User: The target is a PPC domain-containing protein from Bdelloidea.

Target sequence: MPLVMNTVSNMFSRKNKTKTSKRAPRQAPASTSLRCYPLRLGPGVELISTIHELMEDIGVQSLFILSCIGTLSQCTLNSRQLNKKEYDIISLSGTFDSESHNLMGSFADPQTGALIGGRVHSLTIHSTCELMLAEPLDCIFSRAFDARTGENELVVRRKLLTDP

Starting nanobody, numbered sequentially along the chain: QVQLQESGGGLVQAGGSLRLSCAASGNISLIIVMGWYRQAPGKERELVAGIRNSGKTKYADSVKGRFTISRDNAKNTVYLQMNSLKPEDTAVYYCAVQNLDFGSGDLDFGYWGQGTQVTVSS

In silico complex, binder last:
């Protein structure tokens, strides 16, 4: 079968850009079912390393945070360290692949009421964290360099029959 | 309620070997960590070896190179192969298991076996 020869895709994208050519039908994005893991994390647990260890323990290669609430005692953000007091976890979102993670969050300062947010590199639970993780059953997350942004960015691919 | 059944303890001469087994049964959801602790008379219980569902292992310094932990996830069973045994290894050995029901910390074991005696004579 000549199905392995998909060099036509390059020609296809050039055709899509001109006013005088018929617009090709949009391909549907990959879709997936989810398997969810409801968890509670207790005092002193570091959230990111625990999720990576869990992924290895249960044999999953892709997760994202569906919801997360709780309290933290330490958190490392890009530009600051949250410590010396308990903060409320208002939001935490992001993805995990087998090698990396990318998390963003917002946290409430209990003394001022201010919201402090950013990219999260570590987060230690103060008393409790109610966490819902989601595994996309039909997709695999990874990272690849994207020249348009200059960073390693999320790649989502559909699982193949030979994938786990 | 998880139940743990230990076997394989006994009396052995120094330099000898024993293999401990522990099978988990009952209301098993997902066992994340299985391991062995020991307690000699008058001493505190100490970690001997642990193995995660991923296969990653951890050993006390005093047993590295002599003891090997392994697990059969299909049977929910953990094994401890103890070689080159010393009188200092004499203790009650306890199987411990952590399910996917996080309380706190790594290796926070929620279930314990009844213990099996290992005695190493000089």

All structures and outcomes here are computed predictions, with nothing measured in a lab.

What does Ile32Leu/Gly103Ile do in the binder?

Reply: It gives a large predicted gain and becomes the working design. In CDR3, Gly103 only grazed the target, whereas Ile103 packs against target Leu39, Leu41 and Thr50 and forms backbone hydrogen bonds with Arg40 and Gly42. Binder Asp101 and Phe102 also engage this stretch, though binder Leu100 leaves target Leu39. In CDR1, Leu32 keeps the contact with target Asp57 and adds Leu54. Hydrophobic burial and backbone pairing along the target's strand plausibly help, but neither substitution can be credited alone.

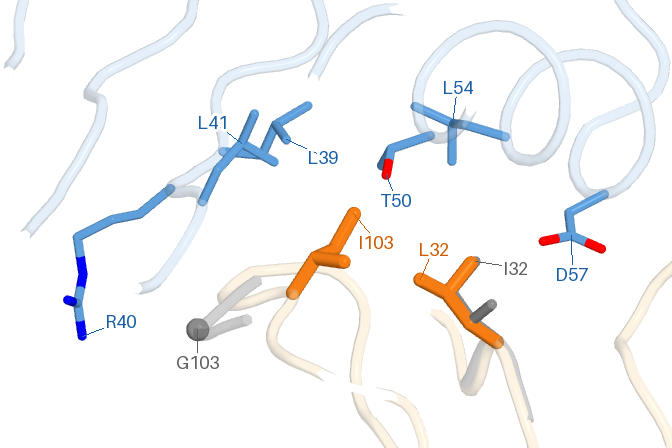
Gly103Ile and Ile32Leu near target Leu39, Arg40, Leu41, Thr50, Leu54 and Asp57, with the old binder laid onto the new pose, old side chains gray, new ones orange and target residues blue. Here and below, any dashes link polar atoms that lie close in one sampled model; the text follows the consensus of the predictions, so the two can differ.

User: How does Leu30Phe/Phe102Tyr compare?

Reply: Predicted affinity is essentially unchanged, so the working design stays. In CDR1, Leu30 brushed target Ile58, while Phe30 rests on both Asp57 and Ile58. Tyr102 lies against target Arg40 and Gly42 just as Phe102 did. Binder Leu100 reaches target Leu54, but binder Asn53 loses its hydrogen bond to the Asp57 backbone, so the changes may offset one another.

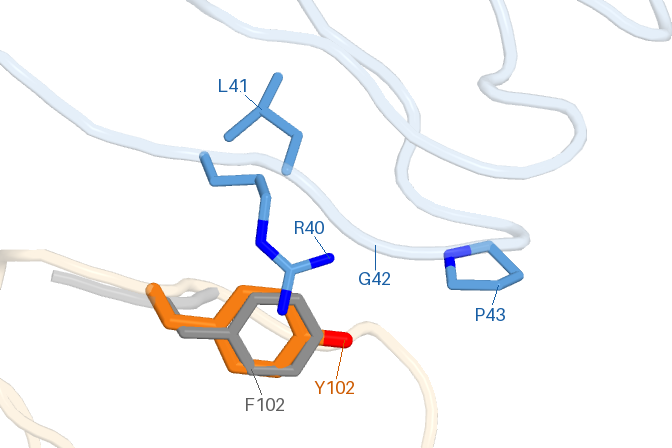
Phe102Tyr beside target Arg40, Leu41, Gly42 and Pro43.

User: And Lys56Arg, in CDR2?

Reply: No real change in affinity is expected, and Lys56 is kept. The lysine only skims target Glu53 and Glu56 in the working design, while arginine forms a salt bridge with Glu56. Binder Leu100 also meets target Leu54, but binder Ser54 gives up a backbone hydrogen bond to Asp57. Either positive side chain seems to suit this acidic helix.

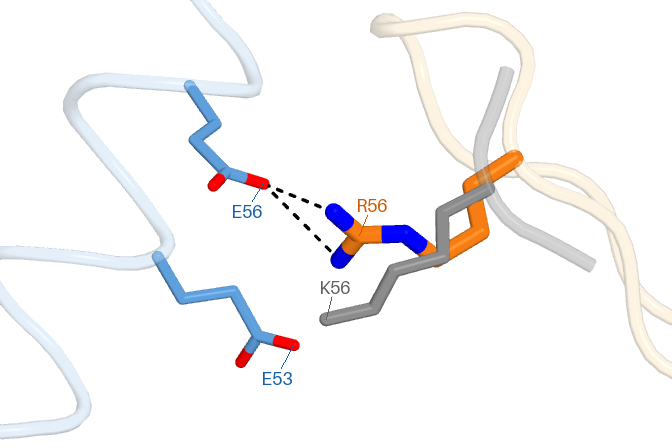
Lys56Arg with target Glu53 and Glu56.

User: What happens with Ser54Tyr/Phe102Glu?

Reply: The pair is expected to reduce affinity sharply and is dropped. Binder Ser54 sat against target Glu56 and hydrogen-bonded to Asp57, and Phe102 covered target Arg40 and Gly42. The variant has no reliable modelled pose, so its contacts are unknown. Tyrosine may crowd the serine's site, or glutamate may be a poor substitute for a flat ring, even beside an arginine.

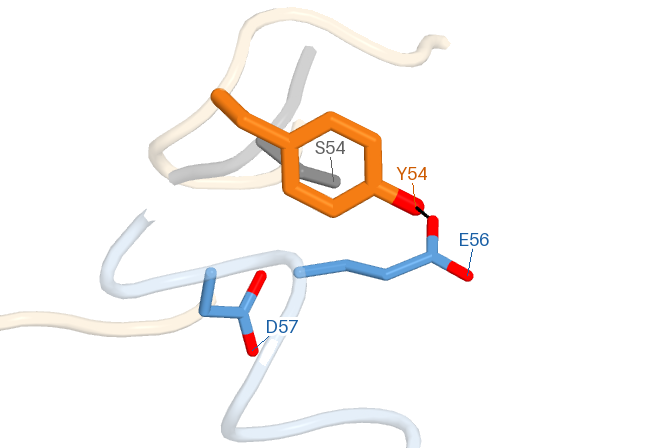
Ser54Tyr by target Glu56 and Asp57.

User: What about Ser54Asn/Phe102Val at the same positions?

Reply: This is also a large predicted loss, with no dependable pose, and is set aside. Asparagine can hydrogen-bond but is bulkier than serine, and valine is hydrophobic but offers target Arg40 less surface than phenylalanine. Either difference could be responsible.

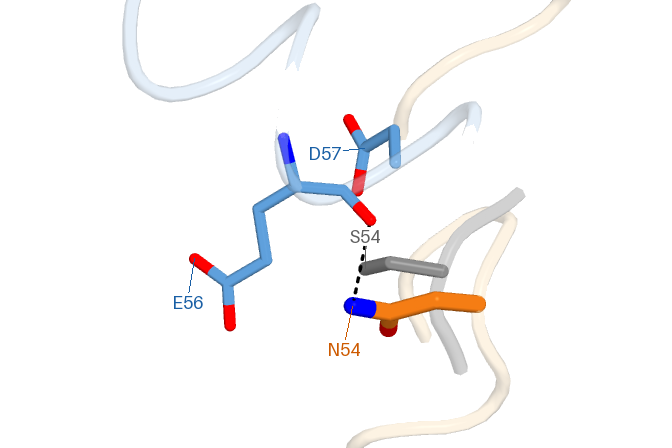
Ser54Asn alongside target Glu56 and Asp57.

User: What does Asn53Asp do by itself?

Reply: Predicted affinity falls steeply, so it is not kept. Asn53, in CDR2, packed against target Asp57 and hydrogen-bonded to its backbone, whereas the variant cannot be placed with confidence. Aspartate has nearly the same shape, but it lacks the amide's hydrogen-bond donor and brings a negative charge to an acidic surface, which probably explains the loss.

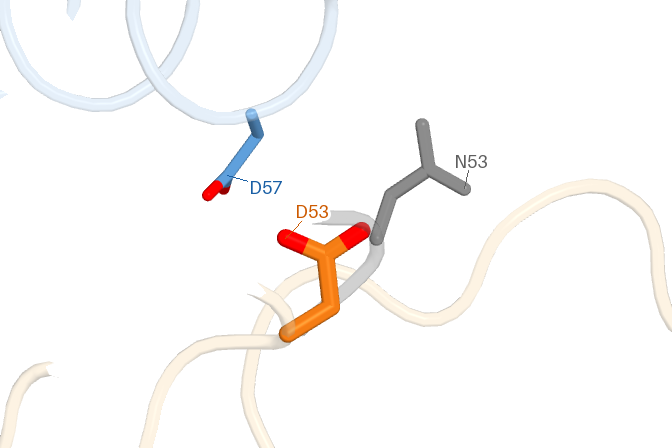
Asn53Asp next to target Asp57.

User: And Asn53Arg?

Reply: It is expected to enhance affinity and joins the working design. Arg53 still packs against target Asp57, though without the backbone hydrogen bond, and binder Leu100 gains contact with target Leu54. The arginine shows no salt bridge, so any benefit from its charge may come from general attraction to the acidic helix.

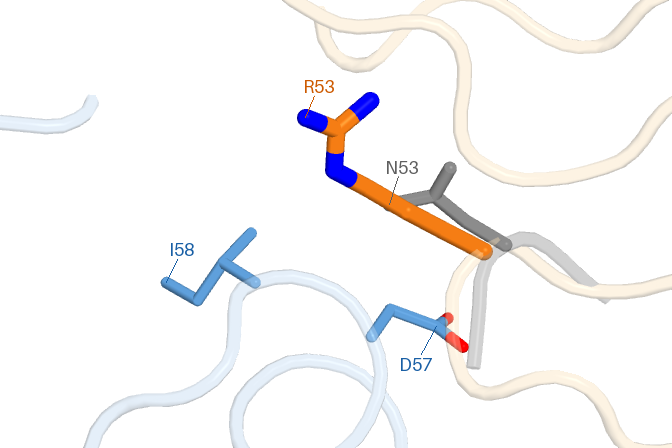
Asn53Arg near target Asp57 and Ile58.

User: How does Leu30Ile/Val33Tyr fare in CDR1?

Reply: The result is a predicted gain, and both substitutions are carried forward. Ile30 touches target Ile58, as Leu30 does in the preceding working design, and neither valine nor tyrosine at 33 makes a lasting target contact. Binder Leu32 regains contact with target Asp57, while Lys56 loses a salt bridge with target Glu53. These shifts do not clearly explain the gain.

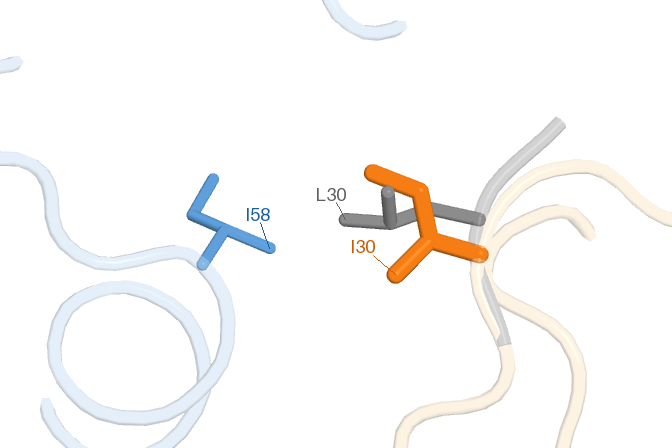
Leu30Ile beside target Ile58.

User: What is the effect of Ser54Arg?

Reply: It brings a large predicted loss, and serine stays. Binder Ser54 lay against target Glu56, but arginine rests on Asp57 instead. Binder Leu32 and Arg52 stop packing on Asp57, and Lys56 loses its salt bridge with Glu56. A long side chain here appears to displace its neighbors despite a suitable charge. A need for small size would also fit the tyrosine and asparagine designs, though those carried second substitutions.

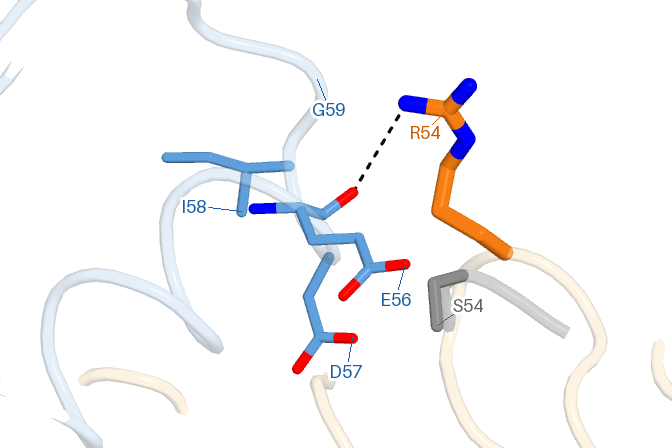
Ser54Arg with target Glu56, Asp57, Ile58 and Gly59.

User: What comes of Leu32Asp/Ile103Leu?

Reply: Affinity is expected to drop greatly, and neither is adopted. Binder Leu32 contacted target Leu54 and Asp57, while Ile103 held the site formed by target Leu39, Leu41 and Thr50. No trustworthy pose emerges for the variant. Aspartate at 32 would put negative charge beside a leucine and another aspartate, making it a likely cause, but the different branching of Leu103 could also matter.

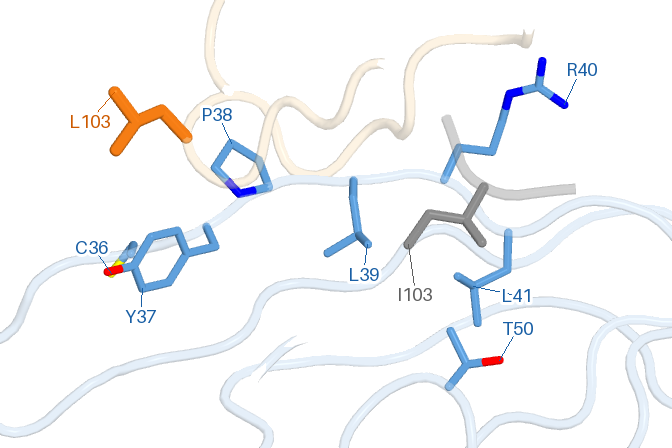
Ile103Leu laid onto the earlier design's pose, near target Tyr37, Leu39, Arg40, Leu41 and Thr50.

User: How about Arg53His?

Reply: A large loss is predicted, so Arg53 remains. Histidine keeps the packing against target Asp57 and adds a hydrogen bond to its backbone, yet binder Leu32 loses Asp57 and binder Ser54 loses target Glu56. A rigid, mostly neutral ring may fit less well than flexible, charged arginine, at a cost that the hydrogen bond does not repay.

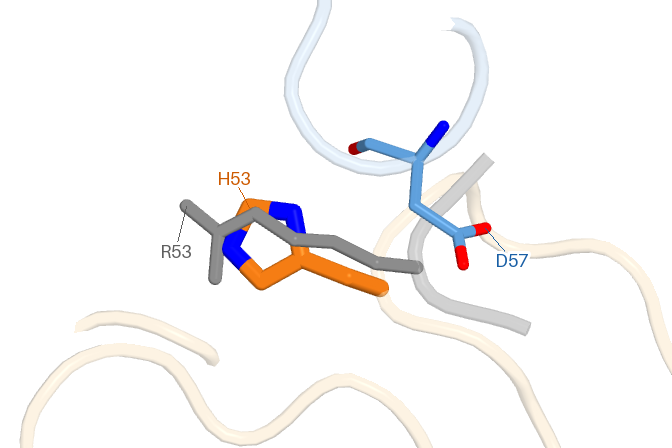
Arg53His by target Asp57.

User: And Arg53Tyr?

Reply: It too is expected to reduce affinity greatly and is discarded. Tyrosine extends the contact from target Asp57 to Ile58, but binder Leu32 and Ser54 lose the same contacts as with histidine, and binder Ile103 slips off target Leu39. Both rings seem to engage the target at the expense of the surrounding fit.

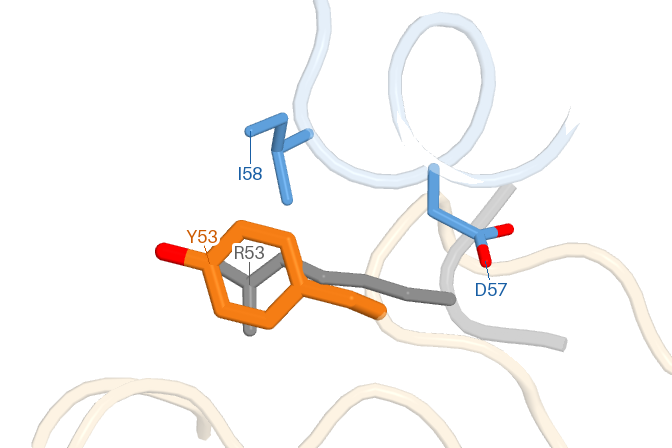
Arg53Tyr alongside target Asp57 and Ile58.

User: What does Lys56Ser/Ser104Thr change?

Reply: The prediction is a large loss, leaving the working design as it is. Binder Lys56 formed a salt bridge with target Glu56, whereas the short, neutral serine makes no persistent contact. Binder Leu32 also loses target Asp57. In CDR3, serine and threonine at 104 both just graze target Val45, so the missing salt bridge is the likelier cause.

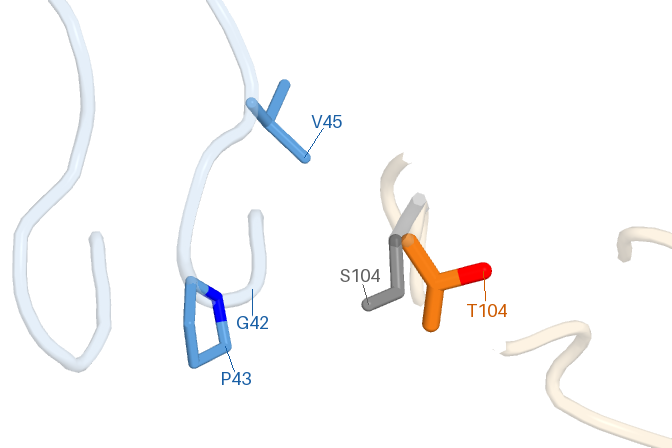
Ser104Thr near target Gly42, Pro43 and Val45.

User: What about Asn99Asp/Leu100Phe/Ser104Thr, all in CDR3?

Reply: Together they give a predicted gain and enter the working design. Binder Leu100 contacted target Tyr37 and Leu54, and Phe100 adds Leu39 and Ile58, spanning the hydrophobic surface between strand and helix. Binder Leu32 meanwhile leaves target Leu54. Position 99 has no stable target contact before or after, and Thr104 still only brushes target Val45. Phenylalanine is the most plausible contributor, although it is not isolated. Threonine's presence here also points toward Lys56Ser as the source of the previous loss.

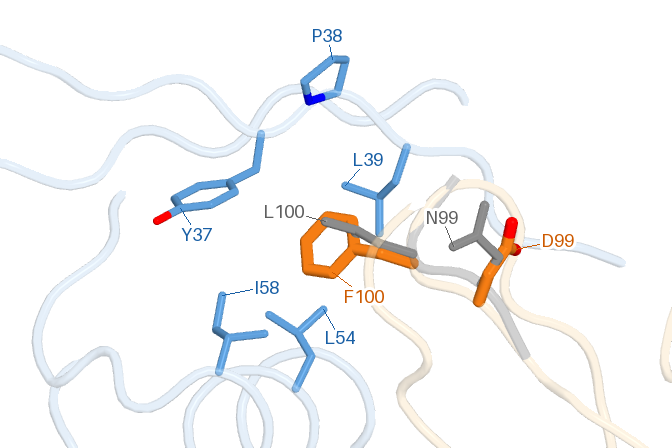
Leu100Phe and Asn99Asp with target Tyr37, Pro38, Leu39, Leu54 and Ile58.

User: How does Arg53His/Lys56Asp/Phe100Gln do?

Reply: Predicted affinity declines sharply, and the design is not kept. It has no reliable pose, but each substitution has a possible cost. His53 was already unfavorable alone, Asp56 turns a salt-bridge partner of target Glu56 into a like charge, and Gln100 offers a polar amide to the hydrophobic patch that phenylalanine covered.

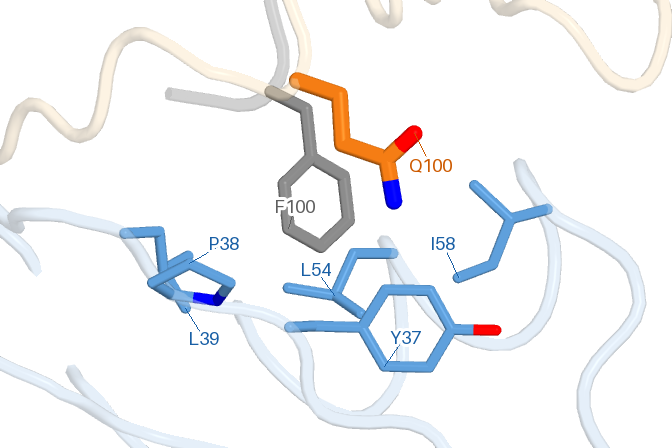
Phe100Gln laid onto the earlier design's pose, by target Tyr37, Pro38, Leu39, Leu54 and Ile58.

User: And Arg53Asn/Phe100Leu/Ile103Gly?

Reply: Restoring these starting residues is expected to reduce affinity greatly, so the working design stands. The pose is again too uncertain to read. The binder gives up the charge near target Asp57, the ring across Tyr37, Leu39, Leu54 and Ile58, and the side chain against Leu39, Leu41 and Thr50. That supports their importance as a group without ranking them.

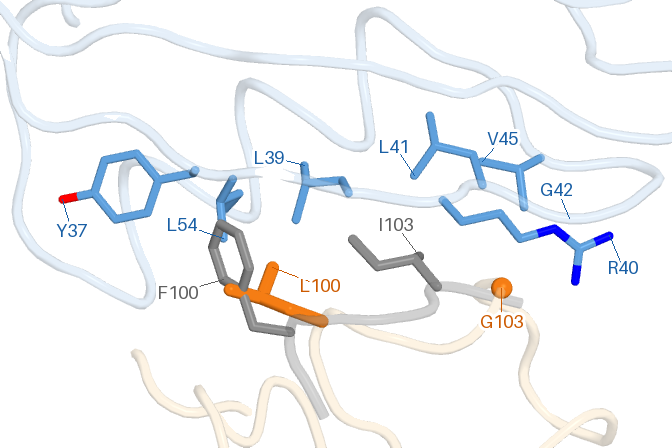
Ile103Gly and Phe100Leu near target Tyr37, Leu39, Arg40, Leu41, Gly42 and Leu54.

User: Which design is best overall?

Reply: The working design carrying Leu30Ile/Ile32Leu/Val33Tyr/Asn53Arg/Asn99Asp/Leu100Phe/Gly103Ile/Ser104Thr is best, with a large predicted gain over the start and a confidently modelled interface.

Its sequence: QVQLQESGGGLVQAGGSLRLSCAASGNISIILYMGWYRQAPGKERELVAGIRRSGKTKYADSVKGRFTISRDNAKNTVYLQMNSLKPEDTAVYYCAVQDFDFITGDLDFGYWGQGTQVTVSS

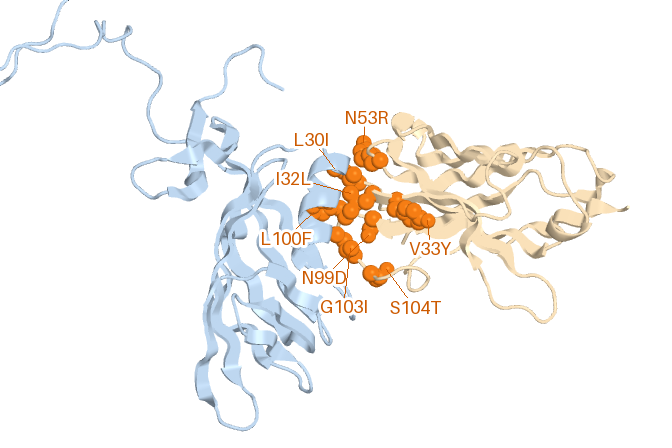
The whole final complex, with the target pale blue, the binder pale orange and side chains that differ from the start as orange spheres.

User: What does this target want from a binder?

Reply: The predictions favor hydrophobic CDR3 side chains along the target's strand and a positively charged CDR2 against its acidic helix.

In CDR3, they favor an aromatic ring at 100 across target Tyr37, Leu39, Leu54 and Ile58, and isoleucine at 103 against Leu39, Leu41 and Thr50. The backbones of binder 101 and 103 hydrogen-bond with the target's around Arg40 and Gly42, and an aromatic residue at 102 lies over the same stretch. In CDR1, hydrophobic residues at 30 and 32 meet target Ile58 and Asp57.

In CDR2, Arg52 forms salt bridges with target Glu53 and Asp57 in the best design, though it was never varied. The predictions favor arginine at 53, a small serine at 54, and lysine or arginine at 56 facing target Glu56.

They disfavor aspartate, histidine or tyrosine at 53 and arginine at 54. Less certainly, since these came in combinations, they argue against other larger residues at 54, negative charge at 32, losing the positive charge at 56, a polar residue at 100, losing the ring at 102, and glycine or leucine at 103.